Biochemist: The target is the HTH-type transcriptional activator RhaR, from Bacillota.

Target sequence: MDNQILRYNSNPFSLAHTVTDSPNDIKTHIHNCYELFYYISGDLTYYIEGQAYKLSPNDMILTNSRELHRIVFNSKCRYERKYIHFKPEYISSFQTDDYNMLYYIENRKLGYFNRIPANDVLEYKINELWEQIEQTSLETSPESQIMRKAFFVQLLITINKIFSKYNHSLVDRHKYDHKIVAILDYINKNLDEKISLDLLQQTFFVNKFYLCHIFKMNTGFTVMEYITYKRIMRALELLTSGMTALDAAHAVGYGDYSTFYKAFKHITGVSPKQYYRK

Starting minibinder: SKVTKEEGIRIASERSERIKEILASEEDLYYELEEAFNSLYDILAQVRRQNSNEDLLEVLREVFPGEDVEGVVTDEDLLIFLSNVFQRVADALN

Co-folded model of the target and the binder:
């Protein structure tokens, strides 16, 4: 049961502050938007592109529209978080030719450098900017709408500054099984090709049944589930860029449109035509 | 709810036969294979947790007759055991 402390919704920008008393695992959702996630409390593991994060209070997670993520709860204790969903067009009027405030959100290896630790969140006062964005969302005046965007732009610039610092340090303290990392890299580079458990067994010299289990334990996804979601996420990107549904299906490895249609609708909840008609 | 030894035998036998059916199929049922194998592992691990390792070994003897089960002590041992059993089934079908 979700209790919404705060909710603001618009097409290019929405935010929430939510408490869930007995959380169940969150199904993987694909959004054509970017997410800023602010962790307050709960007993969970946050999976992003097969990288597992154990979060501390005030940690932030950033995901772009190409990153698959899933939350798995380790216990049913109270889960409290904030999040912002936005599309790049929300802030496009503030972008300039020589500065991209979305640079570090868009230009990194998928599943790497997704976290801002609590110490940086607090040191750079991201929590205070977030509260100001929330306060401007309690009103509907033209002034509050302008101020919300201004505070959000400041938040994005601050995040860029923090990640610029991380670019000089190759520090992500999470340790992953080297073979799983290699398999994920292979999958992401070869989505348009047939990928099977037999192929992975032959390529990486692993027992495929053992792989089934360790892949899920390390990533939160089965191998084929991961491939399917990644193909659909890639297809969404291609549709947004103007590609037809048929061409997008072929570009992401479907030889049969009906198979693509079923997977697309299952994962996104809508048909490719409904999504594409923009 | 608790999974007894007898219930564990029934469920594990069904899931083992499903895996064998998938492996014998000419269709690419890898999604179903992953779910069936992980489900079989989970139920057997649950039998051990909710009863005893000796109860798990009795289930394994019944579901996988002729296999050497005495070395299965940990969750990792169980995973390796099941992985080797079904890899041999897969190899025999090729």
């Amino acid at each position: 049961m979700d209790n919404q402390i705060l909710r603001y919704n618009s097409n290019p920008f929405s935010l929430a502050h939510t408490v869930t008393d007995s959380p169940n695992d969150i199904k993987t959702h694909i959004h054509n938007c970017y997410e800023l996630f602010y962790y307050i409390s709960g007993d969970l593991t946050y999976y992003i592109e097969g990288q597992a994060y154990k979060l501390s209070p005030n940690d932030m997670i950033l995901t772009n529209s190409r990153e698959l993520h899933r939350i798995v709860f380790n216990s049913k204790c109270r889960y409290e978080r904030k999040y912002i969903h936005f599309k790049p067009e929300y802030i496009s009027s503030f972008q300039t030719d020589d500065y991209n405030m979305l640079y570090y959100i868009e230009n990194r290896k998928l599943g790497y450098f997704n976290r801002i630790p609590a110490n940086d969140v607090l040191e750079y006062k991201i929590n205070e900017l977030w509260e100001q964005i929330e306060q401007t969302s309690l009103e509907t005046s033209p002034e509050s709408q302008i101020m919300r965007k201004a505070f959000f732009v400041q938040l994005l610039i601050t995040i860029n500054k923090i990640f610029s610092k991380y670019n000089h340090s190759l520090v992500d303290r999470h340790k992953y099984d080297h073979k799983i990392v290699a398999i994920l890299d292979y999958i992401n580079k070869n989505l348009d090709e047939k990928i099977s458990l037999d192929l992975l067994q032959q390529t990486f010299f692993v027992n495929k049944f053992y792989l089934c289990h360790i892949f899920k334990m390390n990533t939160g996804f089965t191998v084929m589930e991961y491939i399917t979601y990644k193909r659909i996420m890639r297809a969404l990107e291609l549709l947004t860029s103007g590609m037809t549904a048929l061409d997008a299906a072929h570009a992401v490895g479907y030889g049969d449109y009906s198979t693509f249609y079923k997977a697309f609708k299952h994962i996104t909840g809508v048909s490719p035509k409904q999504y594409y008609r923009k | 709810s608790k999974v007894t030894k007898e219930e564990g035998i029934r469920i594990a036998s069904e899931r083992s036969e499903r895996i064998k059916e998938i492996l014998a199929s000419e269709e690419d049922l890898y999604y179903e294979l992953e779910e069936a194998f992980n489900s079989l592992y989970d139920i057997l691990a649950q039998v051990r947790r909710q009863n005893s390792n000796e109860d798990l070994l009795e289930v394994l003897r019944e579901v996988f007759p002729g296999e050497d089960v005495e070395g299965v002590v940990t969750d990792e041992d169980l995973l390796i055991f099941l992985s080797n059993v079904f890899q041999r089934v897969a190899d025999a079908l090729n």

Structural biologist: Every structure and binding effect here comes from computation, not measurement.

Biochemist: Does Y31G/Y41F/Q46M reduce the binder's affinity for the target?

Structural biologist: No, predicted affinity increases, and this becomes the parent. All three substitutions lie in helix 2. Y31 rests against target M224 and E225, whereas glycine only grazes M224. F41 keeps the tyrosine's contact with target H213, and neither residue at 46 makes lasting contact. The contacts don't explain the gain, and no single substitution can take the credit.

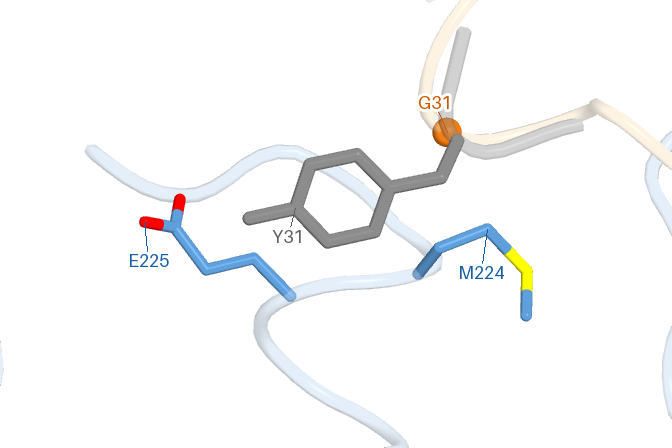
Y31G beside target M224 and E225, with the old side chain in gray, the new in orange and target residues in blue. In every panel, a dashed line is a polar contact in that particular model; some don't hold up in repeat predictions, and the text doesn't count them.

Biochemist: Is Y30D worth synthesizing if my goal is tighter binding?

Structural biologist: Likely so: it is predicted to bind better and is carried forward. Y30, in helix 2, lies across target S196, L197, D198 and M224, hydrogen bonding to D198. Aspartate still touches L197 and M224 but bonds to the L197 backbone instead. A short side chain accepting a backbone hydrogen bond may suit this spot better than a bulky ring.

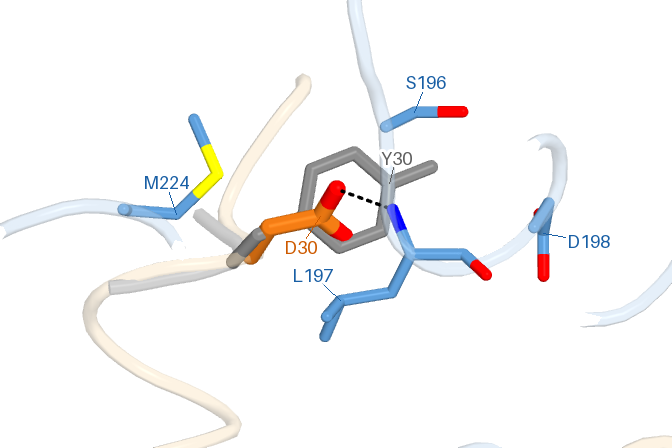
Y30D with target S196, L197, D198 and M224.

Biochemist: How does F37E/F41N/Q87M compare with the parent?

Structural biologist: It is predicted to underperform badly. E37 puts a carboxylate against target F209 in place of an aromatic ring. N41 hydrogen bonds to target H213, and M87, in helix 4, leaves F209 and just brushes target N207. Binder L23 and L33 also lose F209, although L79 and L82 gain it. I suspect the cost of burying a charge, but this trial doesn't isolate it.

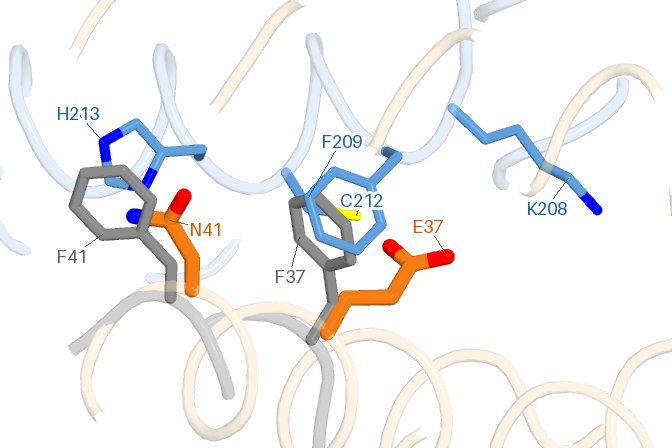
F37E/F41N with target K208, F209, C212 and H213.

Biochemist: Would the binder bind better or worse after E76K/A90L?

Structural biologist: Neither; predicted binding is similar, so the parent stays. In helix 4, lysine gives up E76's hydrogen bond to target Y210, while leucine contacts target F209 as alanine does. Binder Q87 gains a hydrogen bond to target N207 as S83 loses its own. Either these shifts matter little or they cancel.

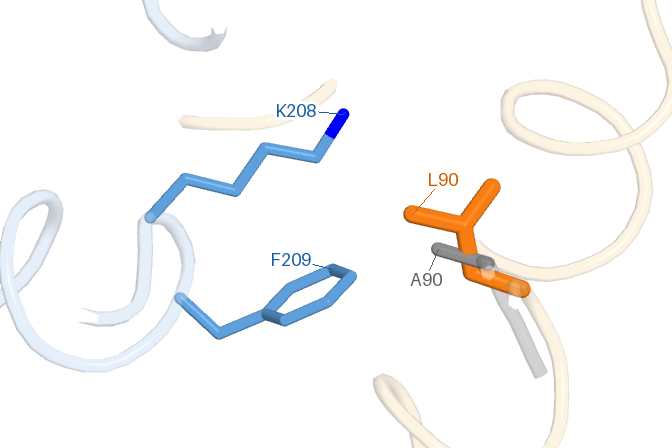
A90L beside target K208 and F209.

Biochemist: Describe the change in predicted affinity from D30Y/G31H/M46L.

Structural biologist: Predicted affinity falls. Y30 recovers its broad contact and its bond to target D198 but sacrifices the one to the L197 backbone. H31 reaches target M224 and E225, and L46 stays clear of the interface. Reversing the helpful Y30D substitution plausibly contributes; covering more surface is not automatically better.

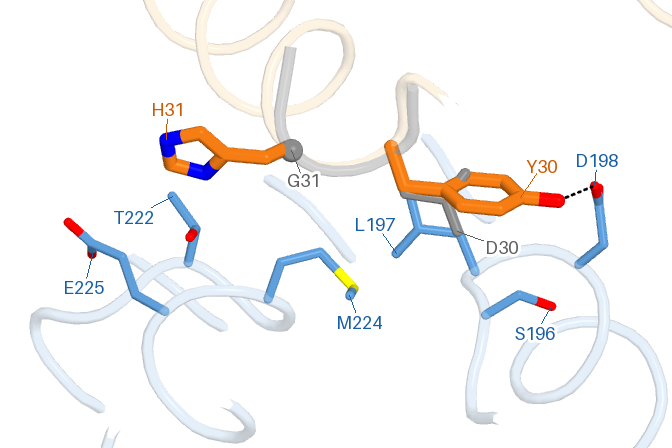
D30Y/G31H near target S196, L197, D198, M224 and E225.

Biochemist: Is binding enhanced by I19W/N38M/L79I?

Structural biologist: No, it is greatly diminished in the prediction. W19, in helix 1, presses on target F209, which isoleucine hardly reaches, while binder L23 loses that contact. M38, in helix 2, trades asparagine's hydrogen bond to the target C212 backbone for contact with H213. I79, in helix 4, keeps target Y210 and H213 but loses I214. Crowding, the missing bond or isoleucine's different branching could each be responsible.

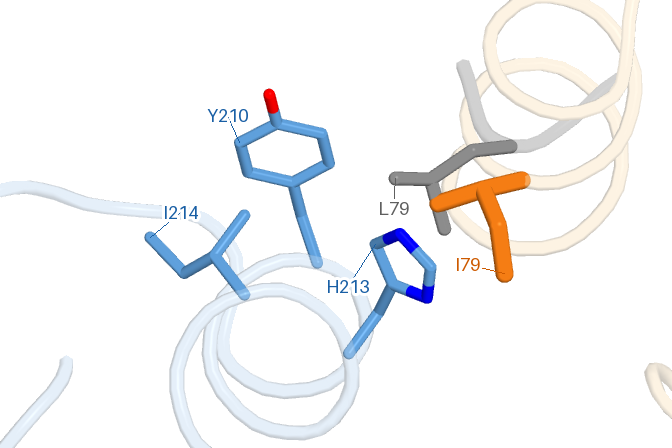
L79I with target Y210, H213 and I214.

Biochemist: Does F37M/F41V reduce affinity?

Structural biologist: No, predicted affinity seems steady, and the parent is retained. M37 still meets target F209 and adds C212, while V41 maintains contact with target H213. Apparently neither position needs an aromatic ring when the replacements are hydrophobic.

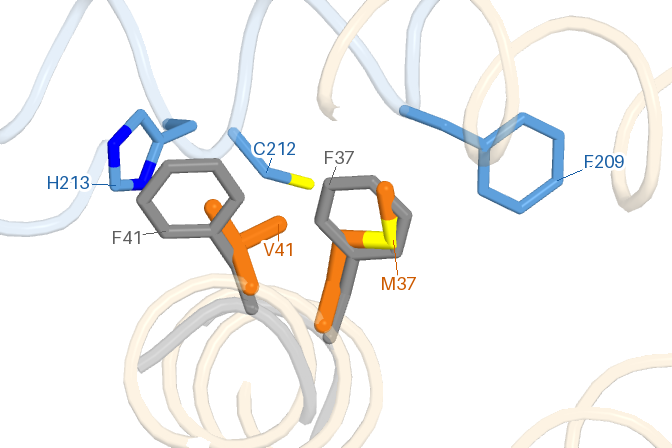
F37M/F41V against target F209, C212 and H213.

Biochemist: Is D28Q/E34A/F37I worth making for tighter binding?

Structural biologist: No, it is expected to bind worse. In the loop before helix 2, the salt bridge from D28 to target K194 becomes a neutral hydrogen bond. E34, in helix 2, bonds to the backbone of target V223 and M224 and touches L197; alanine loses all that, keeping only C212 and T222. I37 makes the same contacts as the tolerated methionine, so I suspect the two missing carboxylates.

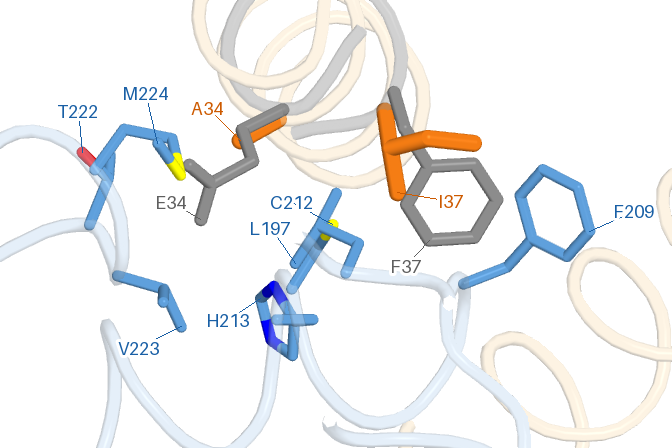
E34A/F37I with target L197, F209, C212, T222, V223 and M224.

Biochemist: Evaluate F86Y/Q87F against the parent.

Structural biologist: It probably matches the parent in predicted binding and is not adopted. Both helix 4 positions remain on target F209, and F87 also reaches Q201 and N207. The extra hydroxyl and ring seem to be accommodated without a net benefit.

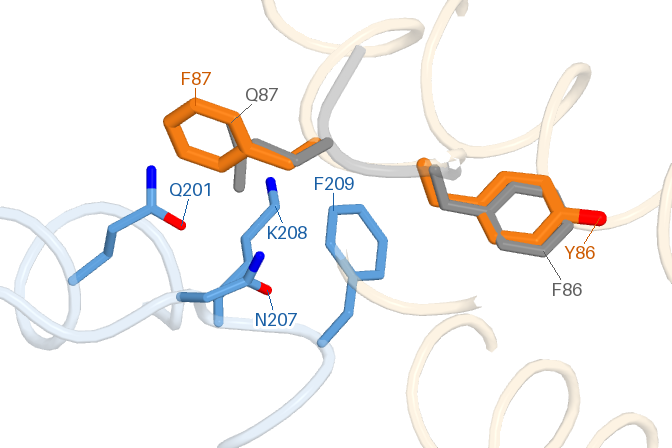
F86Y/Q87F near target Q201, N207, K208 and F209.

Biochemist: Would binding be better or worse after E35N/S83V?

Structural biologist: Better, by prediction, and this is the new parent. N35, in helix 2, only skims target T222, where glutamate has no lasting contact. In helix 4, S83 hydrogen bonds to target N207 and the Y210 backbone; valine instead nestles against N207, F209 and Y210. Binder I80 gains contact with Y210 and Q87 bonds to N207, while E76 loses its bond to Y210. Nonpolar packing beside two aromatic rings is the likelier explanation, though removing the charge at 35 may contribute.

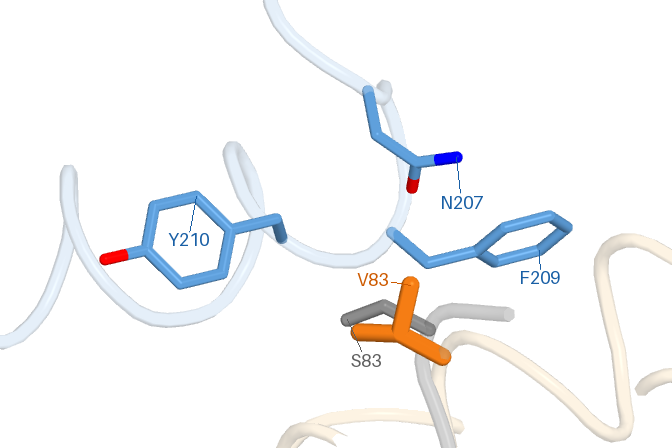
S83V with target N207, F209 and Y210.

Biochemist: What happens to predicted affinity with N35K/F37E/F86Y?

Structural biologist: It falls steeply, and the binder has no reliable modelled placement, so I can't describe new contacts. In the parent, N35 is peripheral, while F37 and F86 lie on target F209. F86Y is tolerated alongside Q87F, whereas both trials containing F37E fare very poorly. That points to charge at 37, without clearing K35.

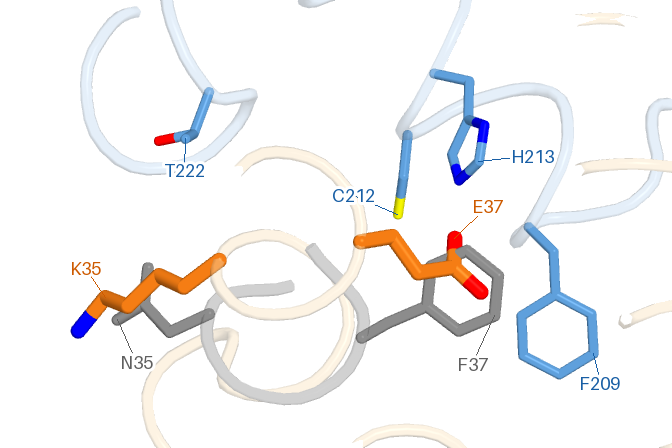
N35K/F37E with target F209, C212, H213 and T222.

Biochemist: Does E34N/L79D enhance binding?

Structural biologist: No, predicted binding is sharply diminished, and again the complex is too uncertain to read. Asparagine may be too short for E34's bonds to the target V223 and M224 backbone. Aspartate puts a charge where L79 covers target Y210 and H213. Either could be damaging.

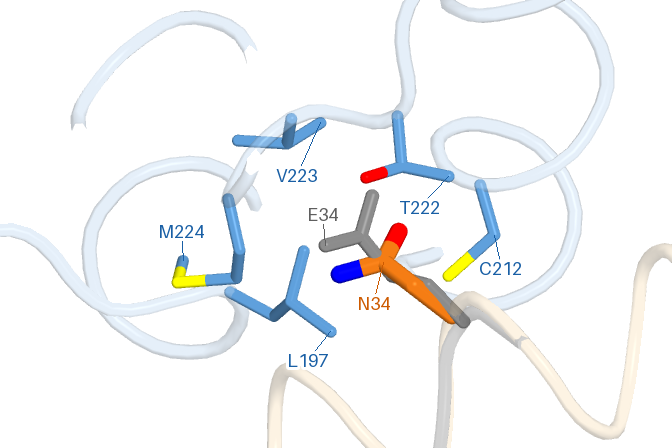
E34N with target L197, C212, T222, V223 and M224.

Biochemist: Does L79F reduce affinity?

Structural biologist: Yes, predicted affinity drops a long way. Phenylalanine still touches target Y210 and H213, but its helix 4 neighbors lose contacts: I80 with Y210, V83 with N207 and Q87 with F209. The ring may nudge the helix out of position. Given the isoleucine and aspartate trials too, I infer that leucine's shape matters as well as its hydrophobicity.

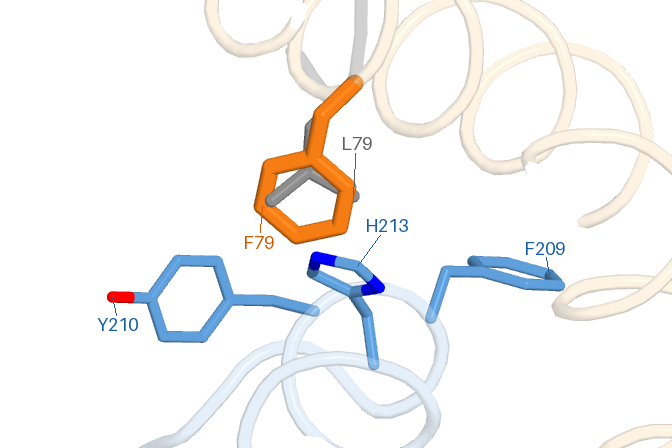
L79F against target F209, Y210 and H213.

Biochemist: Would L23Q/N38D be worth synthesizing for tighter binding?

Structural biologist: No, it is predicted to bind worse. Q23, in helix 1, still touches target F209 but is more polar than leucine. D38 exchanges the bond to the target C212 backbone for a salt bridge with K216. Binder Q87 and A90 lose F209, while I19 gains it and L33 reaches target K208. The salt bridge apparently doesn't compensate for the disturbance, though the two substitutions can't be separated.

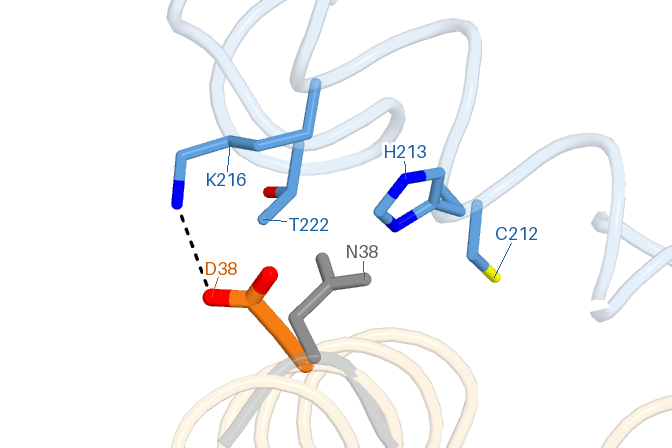
N38D with target C212, H213, K216 and T222.

Biochemist: Which design is best overall?

Structural biologist: The one carrying Y30D/Y31G/E35N/Y41F/Q46M/S83V. It is predicted to bind far better than the start, with a confidently modelled interface.

Final sequence: SKVTKEEGIRIASERSERIKEILASEEDLDGELENAFNSLFDILAMVRRQNSNEDLLEVLREVFPGEDVEGVVTDEDLLIFLVNVFQRVADALN

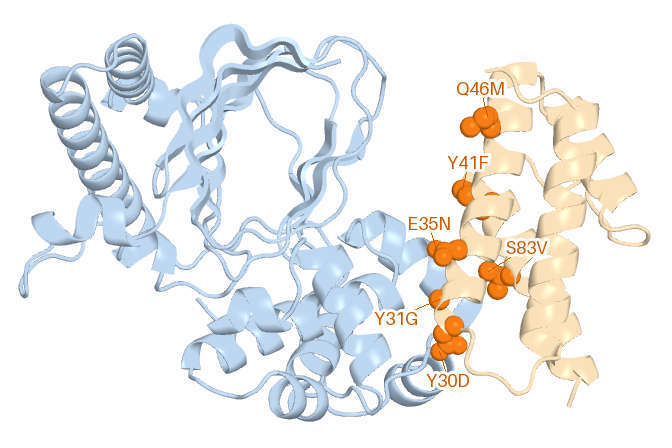
The final complex, with the target in pale blue, the binder in pale orange and side chains that differ from the start as orange spheres.

Biochemist: What does this target want from a binder?

Structural biologist: The predictions favor a largely nonpolar cradle for target F209, built from binder L23, L33, F37, V83, F86 and A90, with Q87 alongside bonding to target N207. Target Y210 and H213 are best served by leucine at 79, supported by I80 and a hydrophobic residue at 41. Positions 37 and 41 tolerate methionine and valine together.

The favored polar groups have specific partners: D28 pairs with target K194, while D30, E34 and N38 bond to the target backbone at L197, V223/M224 and C212, respectively. The predictions argue against charge at 37, tyrosine at 30, shortening E34, and replacing L79 or N38, although only the Y30D and L79F effects are seen in isolation. Larger side chains at 87 and 90 bring no evident gain.